# Substitutions in a nanobody directed at a Bacillus cereus group PPC domain-containing protein

The nanobody covered a tyrosine-rich surface of strands and adjoining loops on its target, a PPC domain-containing protein from the Bacillus cereus group. All structures and outcomes were computed, and none was measured in the laboratory.

Target sequence: MRGSLLGDDSLDVYKFTVAEPRNLHIAVQNENKIGMTWVLHHESDLQQYVAYGKEQGDSIIESYQAKPGTYYLYVYKYTNQNGTYQLSIN

Starting nanobody sequence: QWQLVESGGGLVQAGGSLRLSCTASGFTLSNSFFGWYRQTAGNEREWVAFIDVEGETDYADSVKGRFTISRDNAKNTVYLQMNSLKPEDTAVYYCAALRLTGRLGYHWGQGTPVTVSS

Structure prediction before any mutation:
Amino acid sequence: MRGSLLGDDSLDVYKFTVAEPRNLHIAVQNENKIGMTWVLHHESDLQQYVAYGKEQGDSIIESYQAKPGTYYLYVYKYTNQNGTYQLSIN
Amino acid sequence: QWQLVESGGGLVQAGGSLRLSCTASGFTLSNSFFGWYRQTAGNEREWVAFIDVEGETDYADSVKGRFTISRDNAKNTVYLQMNSLKPEDTAVYYCAALRLTGRLGYHWGQGTPVTVSS
């Protein structure tokens, strides 16, 4: 999946469902080297993340042992620069 | 009710140092990401520094090597140590916490002015 963070659009939100327990691999490729990251929330507690992305080169990556349910993935920038990214949820 | 309060701004000569503090009240910041931003009149707010929950940091190129962001979770406080200050660093400095309650976004303090004289 390809996304963009442009101008005042500092945040993209992705929603997905996990039917059975599994290991998730979440990667964001930072195509313009802007200040960006991601956080993952489970529907059971929207006030606390269950995972967040860690930088490894141009990638912002983490694996998470997911329980069933609906997840919200927040991809956001903390700098003024605009950029695009490639998202994979595996 | 929560708030972020910046302090430590003031007037300083070029080459000098200041330490800004940002203290949260009404919530605990141990799992929050933080940023420092600055703004001059007529311009948009400019990003300065960022710190994640594990203490990893990022800086704008204009301040790398001179500014250091840090956090003290026991005091619910984030700091910006500003060294080798230049007149170009003159601005109102804002801290922001990234809060994950209902809506993702930065929650802002009210700002602390910094003036660097030549």

Numbering is sequential along each chain and follows no antibody scheme. Each variant was compared with its parent, the best design at that point.

## S32R

Binder Ser32, in CDR1, had no stable contact with the target. For predicted binding, S32R was beneficial, and it was carried forward. Arg32 hydrogen-bonded to the backbone of target Gln47, suggesting that the longer side chain reached a loop that serine could not.

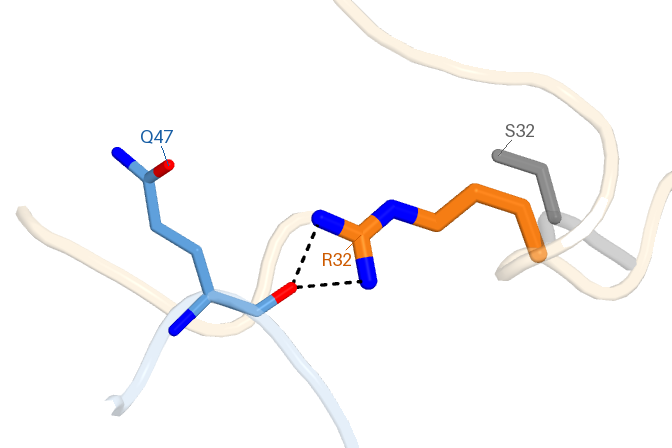
S32R beside target Gln47, with the old side chain in gray, the new one in orange and the target residue in blue. Here and below, any dashes link polar atoms that lie close in one sampled model; some don't hold up in repeat predictions, and the text doesn't count them.

## F33K

Binder Phe33, in CDR1, lay against target Thr37, Val39, Tyr52 and Tyr76. Relative to the parent, F33K made the predicted interaction much weaker. The variant could not be placed reliably on the target. A flexible, charged lysine probably made a poor replacement for a ring on this largely nonpolar patch.

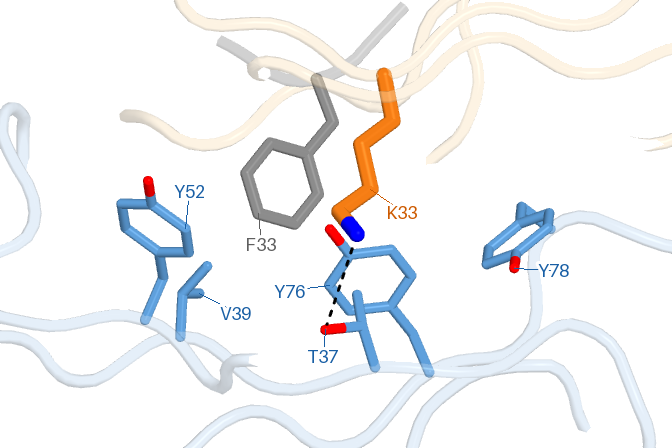
F33K with target Thr37, Val39, Tyr52, Tyr76 and Tyr78.

## V53A, E54D and Y106F

In the binder's CDR2, Val53 touched target Tyr49 and Tyr52, while Glu54 packed against and hydrogen-bonded to Tyr52. In CDR3, Tyr106 hydrogen-bonded to the backbone of target Lys77. The V53A/E54D/Y106F variant was predicted to engage the target more strongly than the parent did, and became the new parent.

Ala53 stayed on target Tyr52, and Asp54 hydrogen-bonded to that residue while forming a salt bridge with target Lys54. Phe106 settled against target Tyr76 and Tyr78. The charge pair and the aromatic packing may both have helped, but no substitution was tested alone.

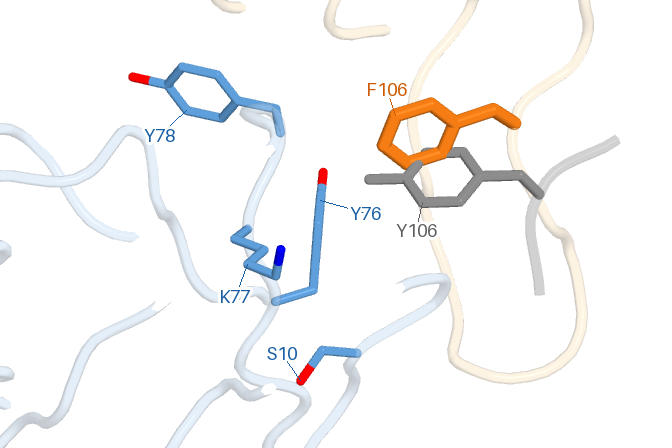
Y106F with target Ser10, Tyr76, Lys77 and Tyr78.

## A53P

Binder Ala53 rested on target Tyr52. For modelled binding, A53P was harmful. Pro53 also reached target Tyr49, but binder Phe33 lost that tyrosine, and binder Asp52 left target Tyr52. Proline may have constrained CDR2 at the expense of neighboring contacts.

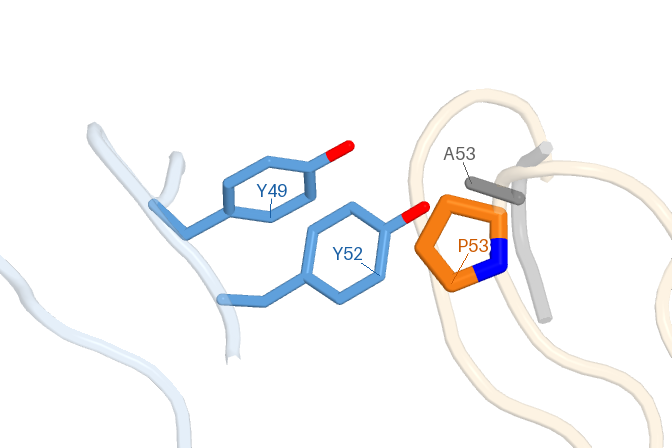
A53P with target Tyr49 and Tyr52.

## L98I, G102D and F106G

In the binder's CDR3, Leu98 and Phe106 both contacted target Tyr76 and Tyr78, while Gly102 grazed target Leu11 and Tyr74. Relative to the parent, L98I, G102D and F106G together made the computed interaction much weaker. Ile98 retained only Tyr76, and neither Asp102 nor Gly106 held a lasting contact. Reduced cover of the two tyrosines was a likely cause, although the individual effects were not separated.

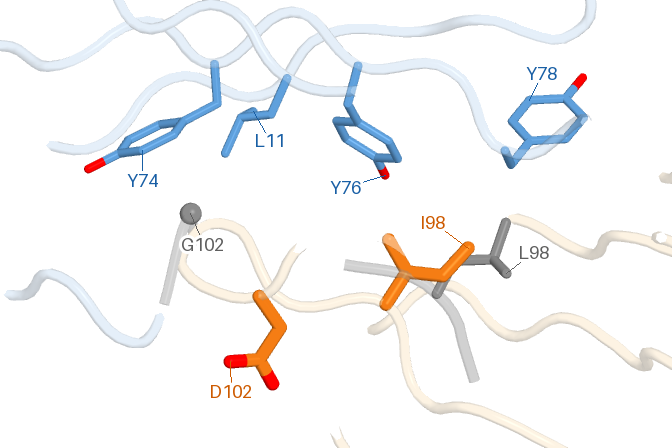
L98I and G102D with target Leu11, Tyr74, Tyr76 and Tyr78.

## F50V

Binder Phe50, in CDR2, packed against target Tyr78. The F50V variant was predicted to engage the target far less strongly than the parent did. No dependable model of the complex emerged. Valine was presumably too short to replace the contact between the rings.

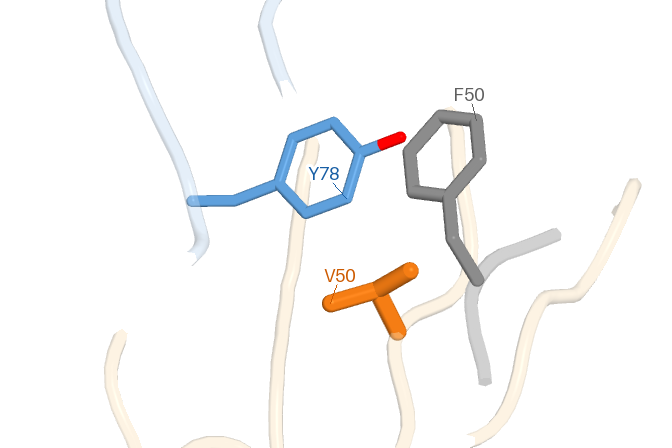
F50V with target Tyr78.

## F33W

In the parent, binder Phe33 touched target Thr37, Val39, Tyr49 and Tyr52. For predicted binding, F33W was very harmful. The binding arrangement became uncertain, which suggested that aromatic character was insufficient and that the larger indole did not fit.

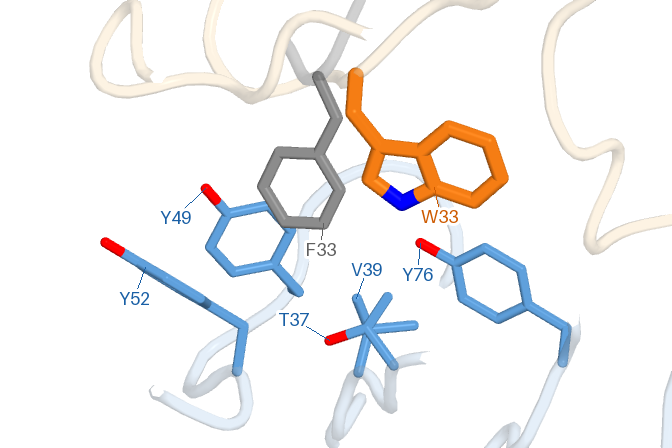
F33W with target Thr37, Val39, Tyr49, Tyr52 and Tyr76.

## L100T

Binder Leu100, in CDR3, lay against target Tyr49 and hydrogen-bonded through its backbone to target His41. Relative to the parent, L100T made the modelled interaction stronger, and it was retained. Thr100 made the same contacts, so these did not explain the gain. A smaller, more polar side chain may have suited this part of the site.

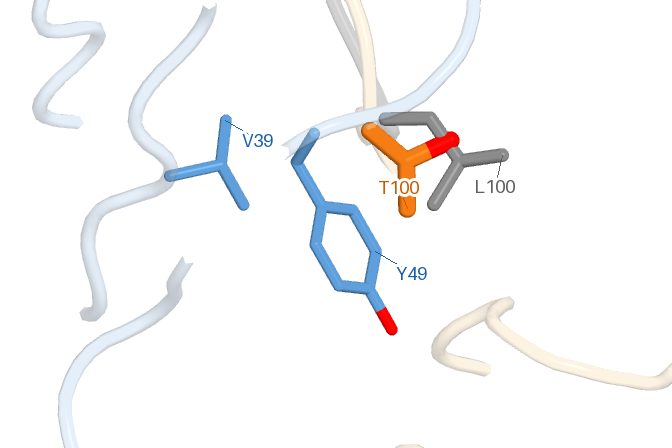
L100T with target Val39 and Tyr49.

## T101A

Binder Thr101, in CDR3, contacted target His41 and Gln47. The T101A variant was predicted to engage the target less strongly than the parent did. Ala101 kept only Gln47, and the backbones of binder Arg99 and Thr100 lost their hydrogen bonds to target Tyr76 and His41, respectively. Threonine probably helped to seat this stretch of the loop.

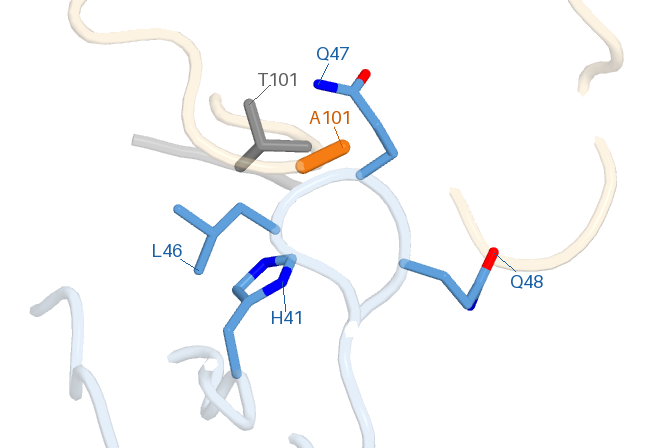
T101A with target His41, Leu46, Gln47 and Gln48.

## A53P in the L100T background

Binder Ala53 still rested on target Tyr52 in the parent carrying Thr100. For computed binding, A53P was harmful here too. Pro53 added target Tyr49, but the binder shifted, and its Asn31 and Asp52 lost their packing against target Gln48 and Tyr52, respectively. The repeated result supported the idea that proline restricted CDR2 unfavorably.

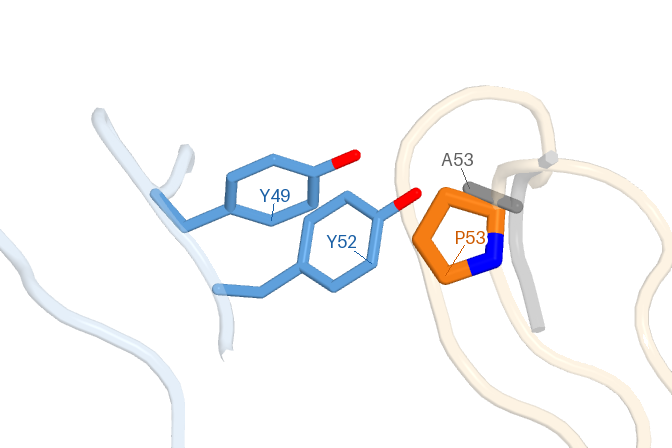
A53P beside target Tyr49 and Tyr52.

## L98I

Binder Leu98 spanned target Tyr76 and Tyr78. Relative to the parent, L98I alone made the predicted interaction much weaker. Ile98 lost Tyr78, the binder moved, and its CDR2 gave up some contacts with target Tyr52. Because the two side chains are isomers, the likely problem was shape, with isoleucine branching closer to the backbone.

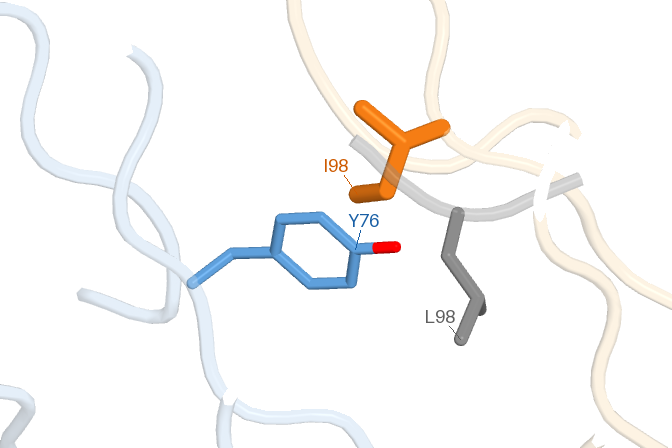
L98I with target Tyr76, the old binder superimposed on the new pose.

## F33Y

Binder Phe33 again sat against target Thr37, Val39, Tyr49 and Tyr52. The F33Y variant was predicted to engage the target far less strongly than the parent did. Like the lysine and tryptophan variants, it could not be positioned with confidence. The site apparently had little tolerance for added bulk or polarity, even a single hydroxyl.

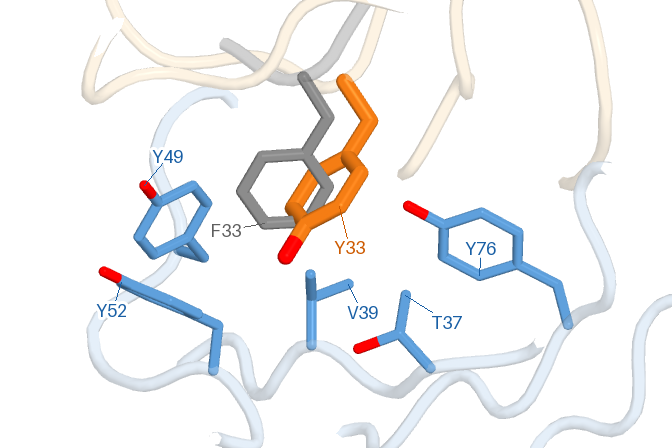
F33Y with target Thr37, Val39, Tyr49, Tyr52 and Tyr76.

## L98I, G102A and L104P

Binder Leu98 contacted target Tyr76 and Tyr78, binder Gly102 brushed target Leu11 and Tyr74, and binder Leu104 had no consistent partner. For modelled binding, the combination of L98I, G102A and L104P was harmful.

In a shifted pose, Ile98 kept only Tyr76, Ala102 lightly touched target Leu46, and Pro104 packed against target Val13 and Tyr74. The penalty was smaller than for L98I alone, so the other substitutions seemed to compensate in part, perhaps through the proline contacts.

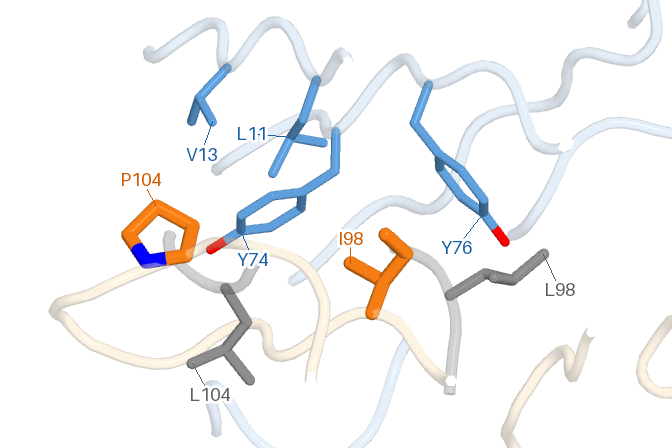
L98I and L104P with target Leu11, Val13, Tyr74 and Tyr76, the old binder superimposed on the new pose.

## D52F

Binder Asp52, in CDR2, lay against target Tyr52. Relative to the parent, D52F made the predicted interaction stronger, and it was carried forward. Phe52 packed against both Tyr49 and Tyr52 of the target, whose rings probably suited an aromatic partner better than a carboxylate.

The binder also shifted. Its Asn31 formed a backbone-to-backbone hydrogen bond with target Tyr49, and its Arg32 regained the backbone of target Gln47, while its Phe33 left target Val39 and Tyr52.

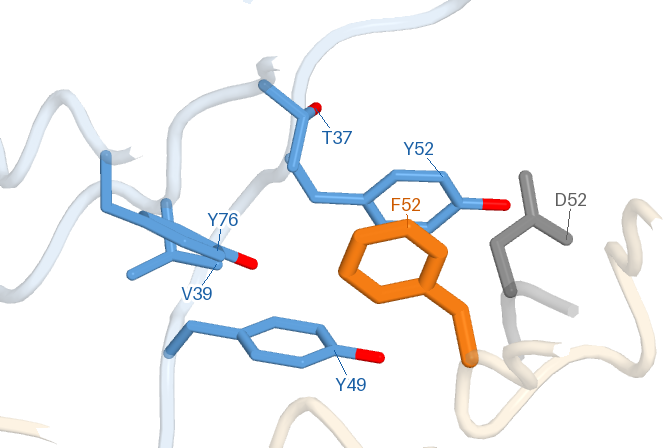
D52F with target Thr37, Val39, Tyr49, Tyr52 and Tyr76.

## R32A

Binder Arg32 hydrogen-bonded to both the backbone and the side chain of target Gln47. The R32A variant was predicted to engage the target far less strongly than the parent did. Ala32 made no persistent contact, and binder Asn31 lost hydrogen bonds and packing with target Tyr49. Together with S32R, this suggested that arginine anchored CDR1 to the target loop.

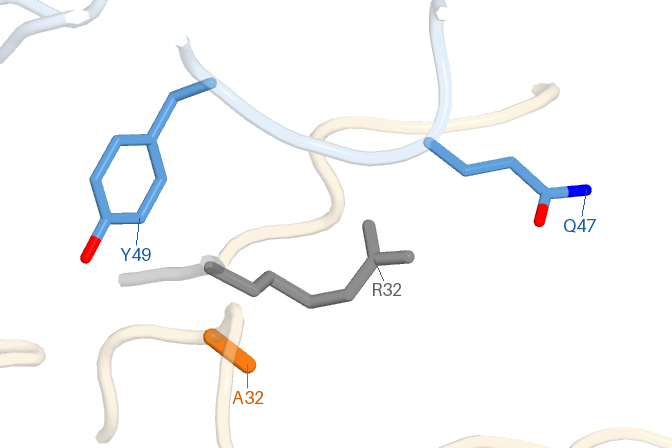
R32A with target Gln47 and Tyr49.

## F52R, A53L and F106P

Binder Phe52 covered target Tyr49 and Tyr52, the backbone of binder Ala53 hydrogen-bonded to Tyr49, and binder Phe106 contacted target Tyr76 and Tyr78. For computed binding, the combination of F52R, A53L and F106P was very harmful.

The binder moved, and Arg52 formed a salt bridge with target Glu55 and a hydrogen bond to target Tyr78. Leu53 touched target Tyr49 and Tyr52, whereas Pro106 had no stable partner. Lost aromatic packing, along with lost hydrogen bonds from binder Asn31, probably outweighed the new contacts, though no single substitution could be blamed.

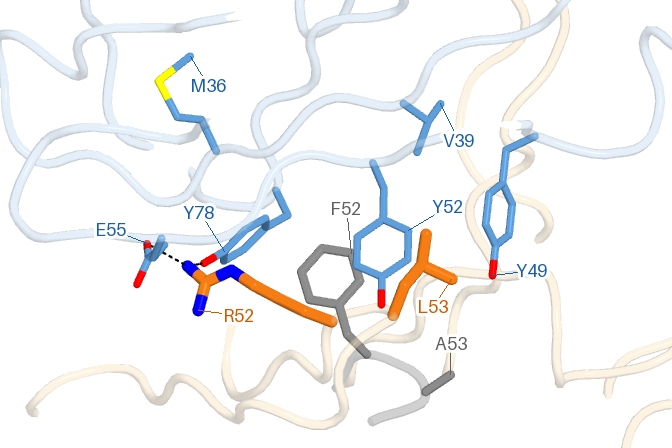
F52R and A53L with target Tyr49, Tyr52, Glu55 and Tyr78, the old binder superimposed on the new pose.

## S32R, D52F, V53A, E54D, L100T and Y106F combined

The best design carried these six substitutions. It was predicted to bind far better than the starting nanobody, and its interface was modelled with confidence.

Final nanobody sequence: QWQLVESGGGLVQAGGSLRLSCTASGFTLSNRFFGWYRQTAGNEREWVAFIFADGETDYADSVKGRFTISRDNAKNTVYLQMNSLKPEDTAVYYCAALRTTGRLGFHWGQGTPVTVSS

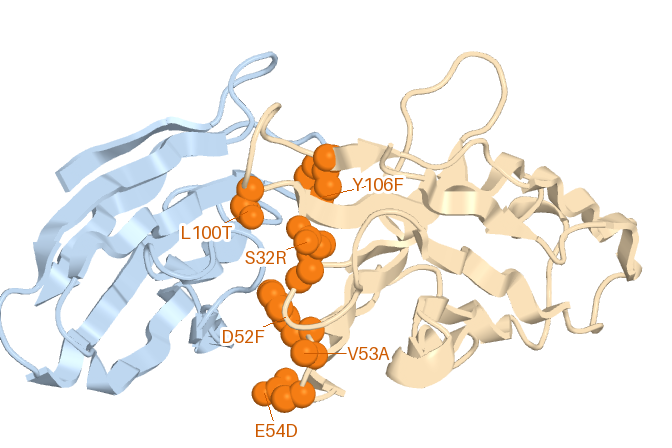
The final complex, with the target in pale blue, the binder in pale orange and the substituted side chains as orange spheres.

The predictions favored closely fitted nonpolar side chains over the target's tyrosines. Binder Phe33, Phe50, Leu98 and Phe106 covered the region around target Tyr76 and Tyr78, supported by framework Tyr37 and Trp47, which were never varied. Binder Phe52 covered target Tyr49 and Tyr52. Around this core, the favored binder residues were an arginine at 32 to reach target Gln47 and threonines at 100 and 101 near target His41 and Leu46. Ala53, Asp54 and Phe106 were introduced as a group and shared the credit.

The predictions argued against lysine, tryptophan or tyrosine at binder position 33, smaller side chains at 32, 50 or 101, proline at 53 and isoleucine at 98. On this surface, even conservative changes to the core could carry a large predicted cost.